The starting design was a 120-residue nanobody (VHH), modelled against a helix and a neighbouring strand of an HPr domain-containing protein from Bacillota. All structures and binding outcomes described here were computed, not measured.

Target sequence: MIKIPVYLRDMYDAKHLVQAASGCRKDVELICGRYVVDAKSILGVFSLPTFNNVEIGAEEEDVKELREKLENLNLIRE

Starting nanobody: DVQLVESGGGLVQPGGSLRLSCAASGFTSRPNVMGWFRQAPGKEREFIGSITTRSGVTFYAVSEKGRFTISRDNSKNTLYLQMNSLRPEDTAVYYCAAVRIPGGTAEEYWGQGTLVTVSS

Predicted complex (target, then binder):
């Protein structure tokens, strides 16, 4: 599983993250410290206790396309 | 046993209002978030909105902004959806959902749904 640091600042970031994750063939996770939720589930995303230092994790076969989508949406966190 | 039970669905005329309830029971710890979804015949399940259980922060799908209001009664562990200005397009099965993160891994729970029919 390859992790990409991402922004999760508001509802629009959440919607776009879920849309991007939903295009992946395998499971995609949103990770915040010890908390792990399904990145394809908007309700799961909103269950995270904090939106700081969030990473999106995907399998290697999905990472290239996922990263391109996230870059186009300005969601990659430096 | 965790249960989410929706109620309040039924037949309503266009322009009418309905209030849906979702009674939550059997949780050993409070869910982090609760929300409403709906699924019209032949369509994918659609997010309506959610509310965080600790701070009461609401999130709404853009398409439903202004007509639907989500609220929760902490003392009764009950989630509500107030629907106003109903249209035939709002006809769907409405589902309550909750997410809990015991030990850091999300667990999602769903009700069986309540049917709302908007028709003259």
């Amino acid at each position: 599983m390859i992790k990409i640091p991402v922004y999760l600042r508001d509802m629009y970031d959440a919607k776009h993250l879920v849309q991007a994750a939903s295009g992946c063939r395998k499971d995609v996770e949103l990770i915040c410290g010890r908390y792990v939720v399904d990145a394809k589930s908007i309700l799961g995303v909103f269950s995270l206790p904090t939106f700081n230092n969030v990473e999106i994790g995907a399998e290697e076969e999905d990472v290239k396309e996922l990263r391109e989508k996230l870059e186009n949406l300005n969601l990659i966190r430096e | 046993d965790v249960q989410l039970v929706e109620s309040g669905g039924g037949l309503v005329q266009p322009g009418g209002s309905l209030r849906l309830s979702c009674a939550a029971s059997g949780f050993t710890s409070r869910p982090n978030v609760m929300g409403w979804f709906r699924q019209a015949p032949g369509k994918e399940r659609e997010f309506i909105g959610s509310i965080t259980t600790r701070s009461g922060v609401t999130f709404y799908a853009v398409s439903e902004k202004g007509r639907f209001t989500i609220s929760r009664d902490n003392s009764k562990n009950t989630l509500y959806l107030q629907m106003n200005s109903l249209r035939p397009e709002d006809t769907a099965v409405y589902y309550c959902a909750a997410v809990r993160i015991p030990g850091g891994t999300a667990e999602e729970y769903w009700g069986q749904g309540t049917l709302v029919t908007v028709s003259s």

Numbering runs sequentially along each chain and follows no antibody scheme. The target helix presented Ile42, Leu43, Phe46 and Ser47, a largely nonpolar surface that the binder covered with Val33 of CDR1, Val99 of CDR3 and the framework residues Phe37 and Phe47. Binder Phe59, in CDR2, lay against target Met11 and Phe46, while binder Asn32, in CDR1, hydrogen-bonded to the backbone of target Ser47.

CDR3 also ran along the strand, where its Gly104 and Ala106 formed backbone hydrogen bonds with target Val36. Its Glu108 hydrogen-bonded to target Ser41, close to the like charge of target Asp38. Each trial modified the best design so far, called the baseline, and was judged against it.

## Trial 1: Positions 32, 99 and 108

N32D+V99N+E108N left the nanobody a weaker predicted binder, and the baseline stood. The variant could not be placed reliably on the target. Binder Val99 had rested against target Leu43 and Ser47, where a polar amide may be costly to bury. The hydrogen-bonding Asn32 and Glu108 of the binder changed too, so no single replacement could be blamed.

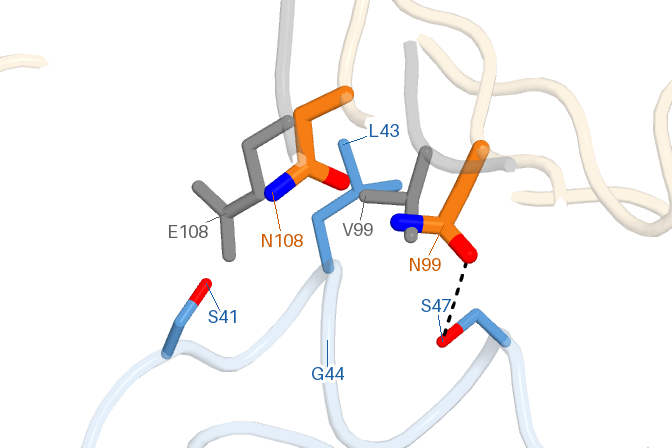
V99N and E108N are shown with old side chains in gray, new ones in orange, and target Ser41, Leu43, Gly44 and Ser47 in blue. These views use one predicted model apiece and draw its polar contacts as dashes; some don't hold up in repeat predictions, and the text doesn't count them.

## Trial 2: Glycine at 106

With A106G, the nanobody likely ranked above the baseline in predicted binding, and the replacement was kept. The backbone hydrogen bond to target Val36 survived, while the contact with target Val37 disappeared along with the methyl group. Glycine allows backbone angles that other residues disfavor, which may have eased CDR3 against the strand.

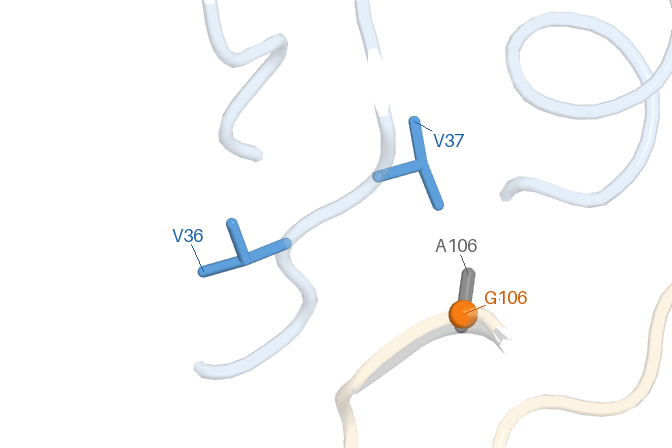
A106G is shown beside target Val36 and Val37.

## Trial 3: Aromatic rings at 33 and 99

The V33W+V99F complex was predicted to hold together far less tightly than the baseline, and the variant was dropped. Both binder valines had met target Leu43 and Ser47, with Val33 also reaching target Phe46. No dependable arrangement emerged afterwards, suggesting that the space over the helix could not take both large rings.

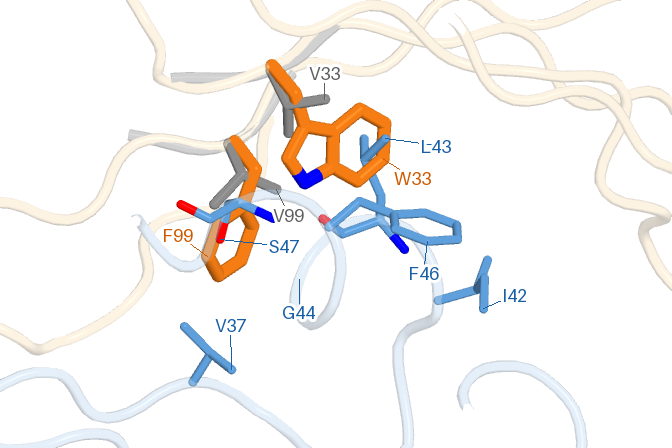
V33W+V99F is laid onto the earlier design's pose, near target Leu43, Phe46 and Ser47.

## Trial 4: Valines in CDR3

When P102V+T105V was made, binding was expected to be better, and the variant became the baseline. Binder position 102 had no persistent target contact before or after, and position 105 continued only to graze target Val36. The contacts did not explain the gain, although removing a proline could have altered the loop's preferred shape.

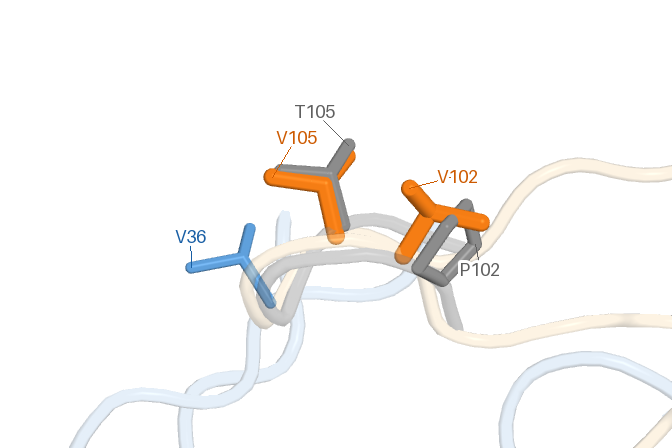
P102V+T105V is shown with target Val36.

## Trial 5: Positions 32, 104 and 106

N32D+G104R+G106A made the nanobody a far weaker binder in the prediction and was discarded. Binder Asn32 had lain against target Ser47, and both glycines had bonded to the backbone of target Val36. The variant's position on the target was uncertain. Restoring alanine reversed an earlier gain, but the new charges may also have contributed.

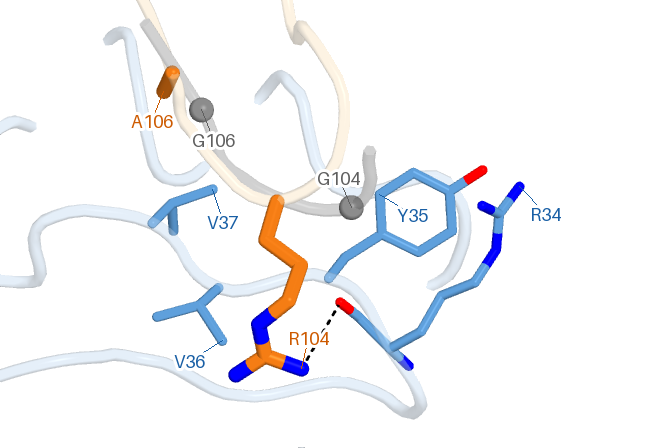
G104R and G106A are shown along target Arg34, Tyr35, Val36 and Val37.

## Trial 6: Positions 101, 104 and 106

With I101L+G104R+G106A, computed binding ranked below that of the baseline, which was retained. Binder Leu101 kept the contact with target Tyr35 and added Ser47, while binder Ala106 and Val99 gained target Val37 and Gly44, respectively. However, binder Arg104 only brushed target Arg34 and Val36, and the backbone hydrogen bonds to Val36 were lost. The added packing apparently could not make up for the lost strand pairing.

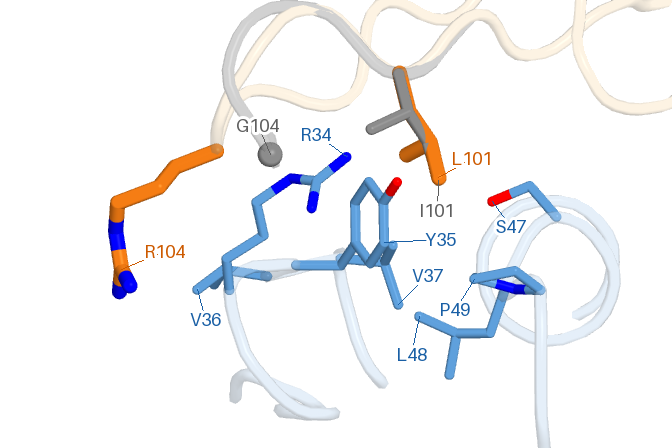
I101L and G104R are shown with target Arg34, Tyr35, Val36 and Ser47.

## Trial 7: Positions 101 and 105

The I101Y+V105I complex was modelled as tighter than the baseline, and both replacements were carried forward. Binder Ile101 had engaged only target Tyr35, whereas Tyr101 lay against target Tyr35, Val37 and Ser47 and hydrogen-bonded to that serine. Binder position 105 still just skimmed target Val36. A ring tipped with a hydroxyl plausibly suited this partly polar site between strand and helix, although its effect was not isolated.

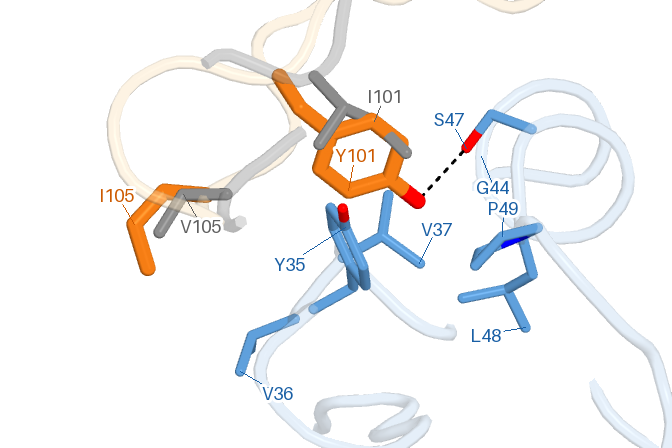
I101Y+V105I is shown with target Tyr35, Val36, Val37 and Ser47.

## Trial 8: Positions 29, 50 and 59

Once S29I+S50F+F59G was made, predicted binding was better, and this variant became the baseline. In CDR2, Ser50 had scarcely reached target Leu43 and Phe46, but Phe50 settled against target Met11 and Phe46. Binder Phe59, which by then lay against target Phe46 and Phe51, gave way to a glycine in faint contact with target Met11. In effect, an aromatic ring moved to another position over the same nonpolar patch, perhaps fitting it better. Position 29, in CDR1, made no lasting contact in either form.

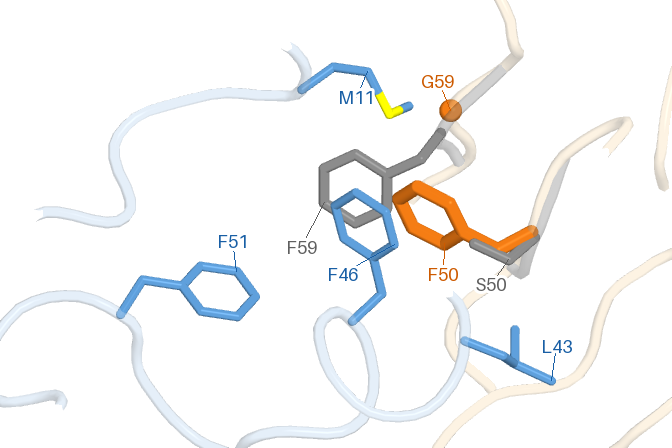
S50F and F59G are shown with target Met11, Leu43, Phe46 and Phe51.

## Trial 9: Isoleucine at 106

G106I left a far weaker predicted binder and was rejected. The glycine had bonded to the backbone of target Val36, and with isoleucine no trustworthy binding geometry was found. Since glycine had also outperformed alanine, the position appeared to need minimal bulk or an unusually free backbone.

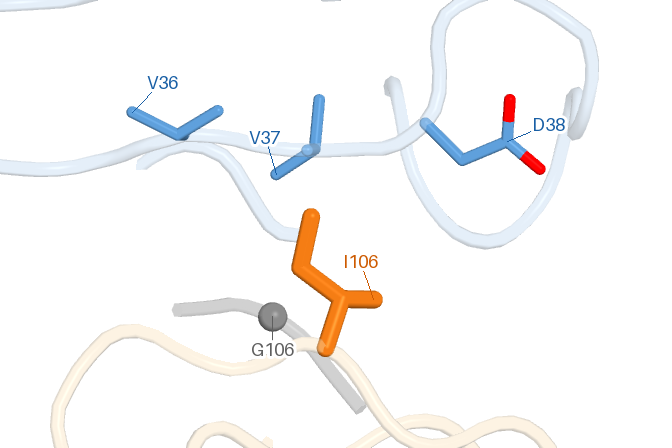
G106I is shown beside target Val36, Val37 and Asp38.

## Trial 10: Positions 50, 52 and 101

With F50S+T52P+Y101L, the nanobody ranked far below the baseline in expected binding and was set aside. Binder Ser50 lost the ring's hold on target Met11 and Phe46, and Pro52, also in CDR2, lost a marginal contact with that phenylalanine. Binder Leu101 retained only target Tyr35, and neither it nor binder Asn32 hydrogen-bonded to target Ser47. New contacts from binder Val99 to target Gly44 and from binder Ile105 to target Val36 seemingly did not compensate.

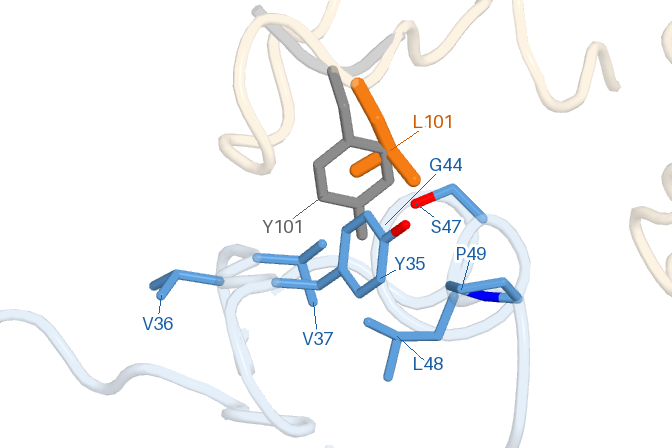
Y101L is shown with target Tyr35, Val37 and Ser47.

## Trial 11: Positions 50, 99 and 108

The F50E+V99T+E108K complex was computed to be far less tight than the baseline, which stayed in place. No reliable placement was obtained. In the old geometry, binder Glu50 would have brought a charge against target Met11 and Phe46, and binder Thr99 a hydroxyl against target Leu43. Binder Lys108 reversed the charge beside target Ser41. Any of these could have contributed.

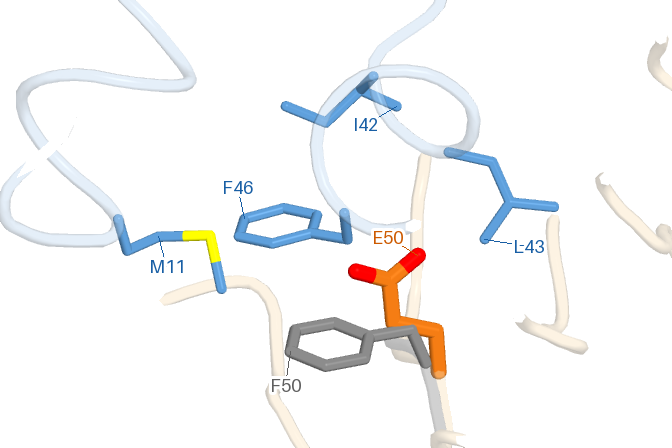
F50E is laid onto the earlier design's pose, with target Met11, Ile42, Leu43 and Phe46.

## Trial 12: Positions 34 and 104

When M34W+G104L was made, binding was expected to be poorer, and neither replacement was kept. Binder Leu104 preserved the backbone bond to target Val36 and added contacts with target Arg34 and Tyr35. Binder Trp34, in CDR1, only grazed target Leu43, as the methionine had. These contacts did not account for the decline.

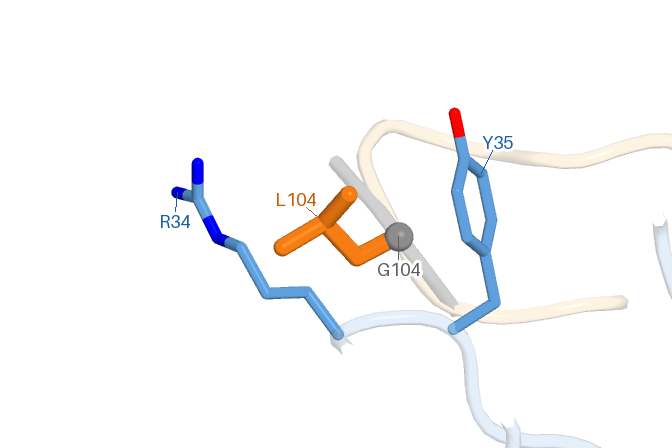
G104L is shown beside target Arg34 and Tyr35.

## Trial 13: Positions 34, 104 and 105

M34W+G104Y+I105L gave a weaker predicted binder, leaving the baseline unchanged. Binder Tyr104 kept its backbone bond, leaned on target Arg34 and Tyr35, and hydrogen-bonded to the arginine. Binder Leu105 made firmer contact with target Val36, but binder Tyr101 lost target Val37. Binder Trp34 remained marginal to the interface. Because this trial and the previous one shared M34W, its effect could not be separated from that of losing the glycine.

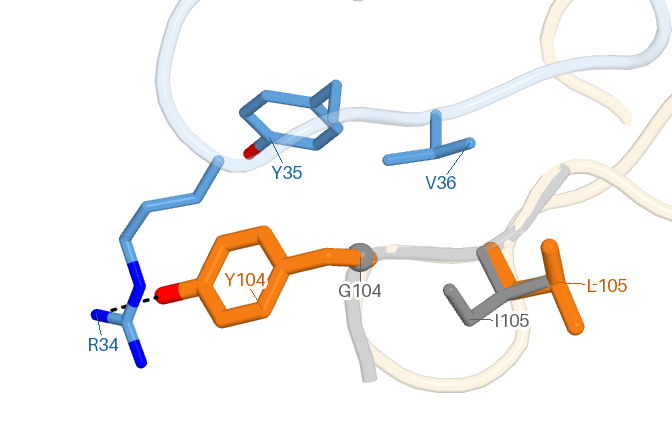
G104Y and I105L are shown with target Arg34, Tyr35 and Val36.

## Trial 14: Valine at 50

With F50V, modelled binding ranked below the baseline, so phenylalanine stayed. The valine contacted target Leu43 and Phe46 but did not reach target Met11, which also lost its contact with binder Phe47. Nonpolar character alone seemed insufficient without the reach of the ring.

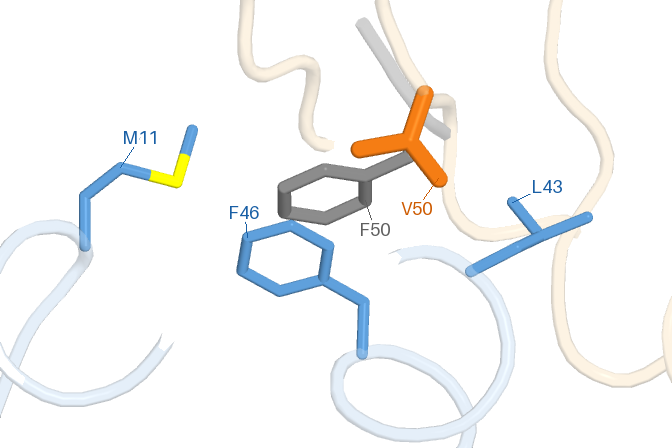
F50V is shown with target Met11, Leu43 and Phe46.

## Trial 15: Serine at 50

The F50S complex was predicted to be less tight than the baseline, and the reversion was not adopted. Serine made only glancing contact with target Leu43 and Phe46, and binder Phe47 again lost target Met11. This single replacement showed that the ring mattered to the prediction, at least with glycine at binder position 59.

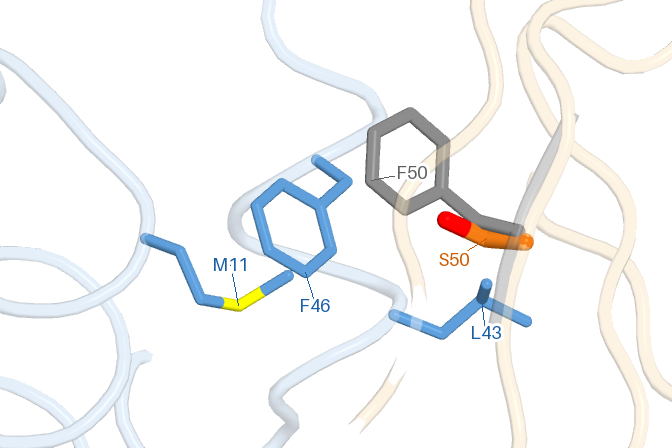
F50S is shown with target Met11, Leu43 and Phe46.

## Trial 16: Positions 104 and 108

Once G104T+E108K was made, computed binding was far poorer, and the pair was discarded. Binder Thr104 kept the bond to target Val36, met target Arg34 and Tyr35, and hydrogen-bonded to the arginine's backbone. Binder Lys108 still bonded to target Ser41, while binder Tyr101 lost target Val37. The contacts hardly explained so large a fall, and a positive charge in the vicinity of target Asp38 brought no evident benefit.

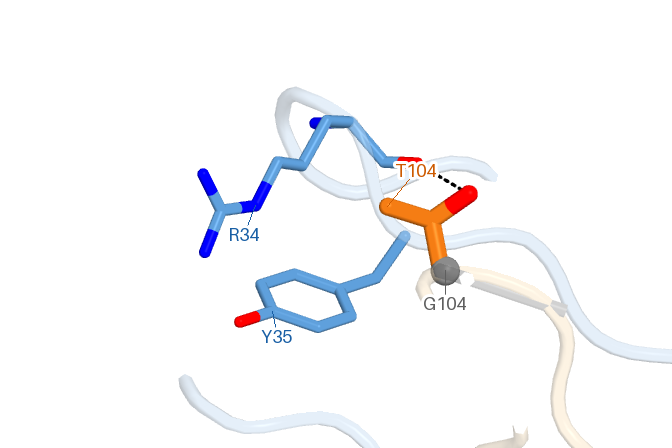
G104T is shown beside target Arg34 and Tyr35.

## Trial 17: Tyrosine at 108

E108Y left the nanobody a far weaker predicted binder, and glutamate was retained. The tyrosine kept a hydrogen bond to target Ser41, lay against target Val37, Ser41 and Gly44, and bonded to the backbones of target Asp38 and Gly44. Elsewhere, binder Phe47 lost target Met11. The richer local contacts were thus a poor guide to the outcome. The ring may have shifted the binder, or the carboxylate itself may have mattered, since every variant lacking it fared worse.

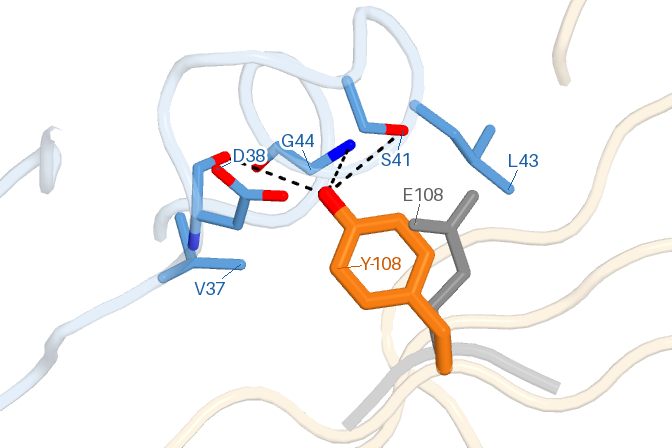
E108Y is shown with target Val37, Asp38, Ser41 and Gly44.

## Trial 18: Positions 101 and 104

With Y101L+G104R, predicted binding ranked far below the baseline, and the variant was dropped. Binder Arg104 maintained the backbone bond to target Val36, but binder Leu101 kept only target Tyr35, giving up Val37 and Ser47. Binder Asn32 lost its hydrogen bond to that serine and binder Phe47 lost target Phe46, although binder Val99 gained target Gly44. As in trial 10, the pattern suggested that the tyrosine helped to seat the binder on the helix.

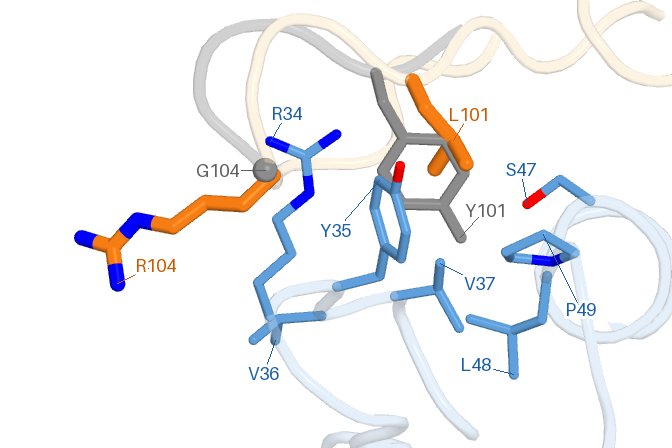
Y101L+G104R is shown with target Arg34, Tyr35, Val36, Val37 and Ser47.

## The final design and the target's preferences

The best design was the one established in trial 8, and its predicted binding was far better than that of the starting nanobody. It carried S29I+S50F+F59G+I101Y+P102V+T105I+A106G.

Final nanobody: DVQLVESGGGLVQPGGSLRLSCAASGFTIRPNVMGWFRQAPGKEREFIGFITTRSGVTGYAVSEKGRFTISRDNSKNTLYLQMNSLRPEDTAVYYCAAVRYVGGIGEEYWGQGTLVTVSS

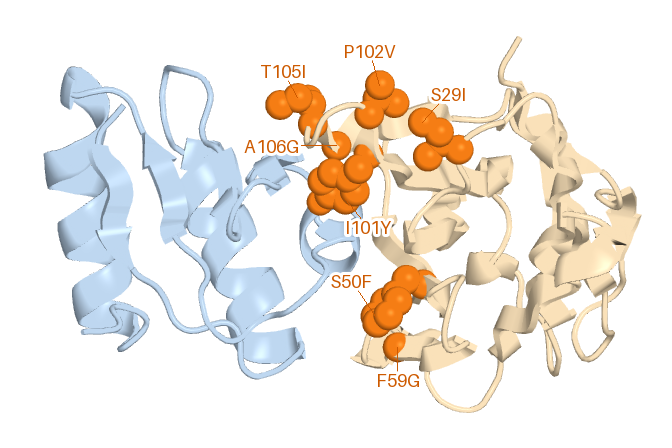
The whole final complex is shown with the target in pale blue, the binder in pale orange, and side chains that differ from the start as orange spheres.

The predictions favored a nonpolar cover over target Met11, Ile42, Leu43 and Phe46, built from phenylalanines at binder positions 37, 47 and 50 and compact valines at 33 and 99. The framework rings were never varied, but single replacements supported the ring at 50. Variants with large aromatics at both valines, or a polar residue at 99, fared worse, always in combinations.

Along the target strand, the predictions favored backbone pairing with Val36 through binder glycines at 104 and 106. The evidence was direct at 106 and only suggestive at 104, which never changed alone. The favored partners for target Ser47 were binder Asn32 and a tyrosine at 101 that also spanned target Tyr35 and Val37, while target Ser41 was best served by binder Glu108.

The changes to avoid, on these predictions, were bulk at binder position 106, a smaller side chain at 50, and loss of the tyrosine at 101 or the glutamate at 108, even when the replacement brought new contacts.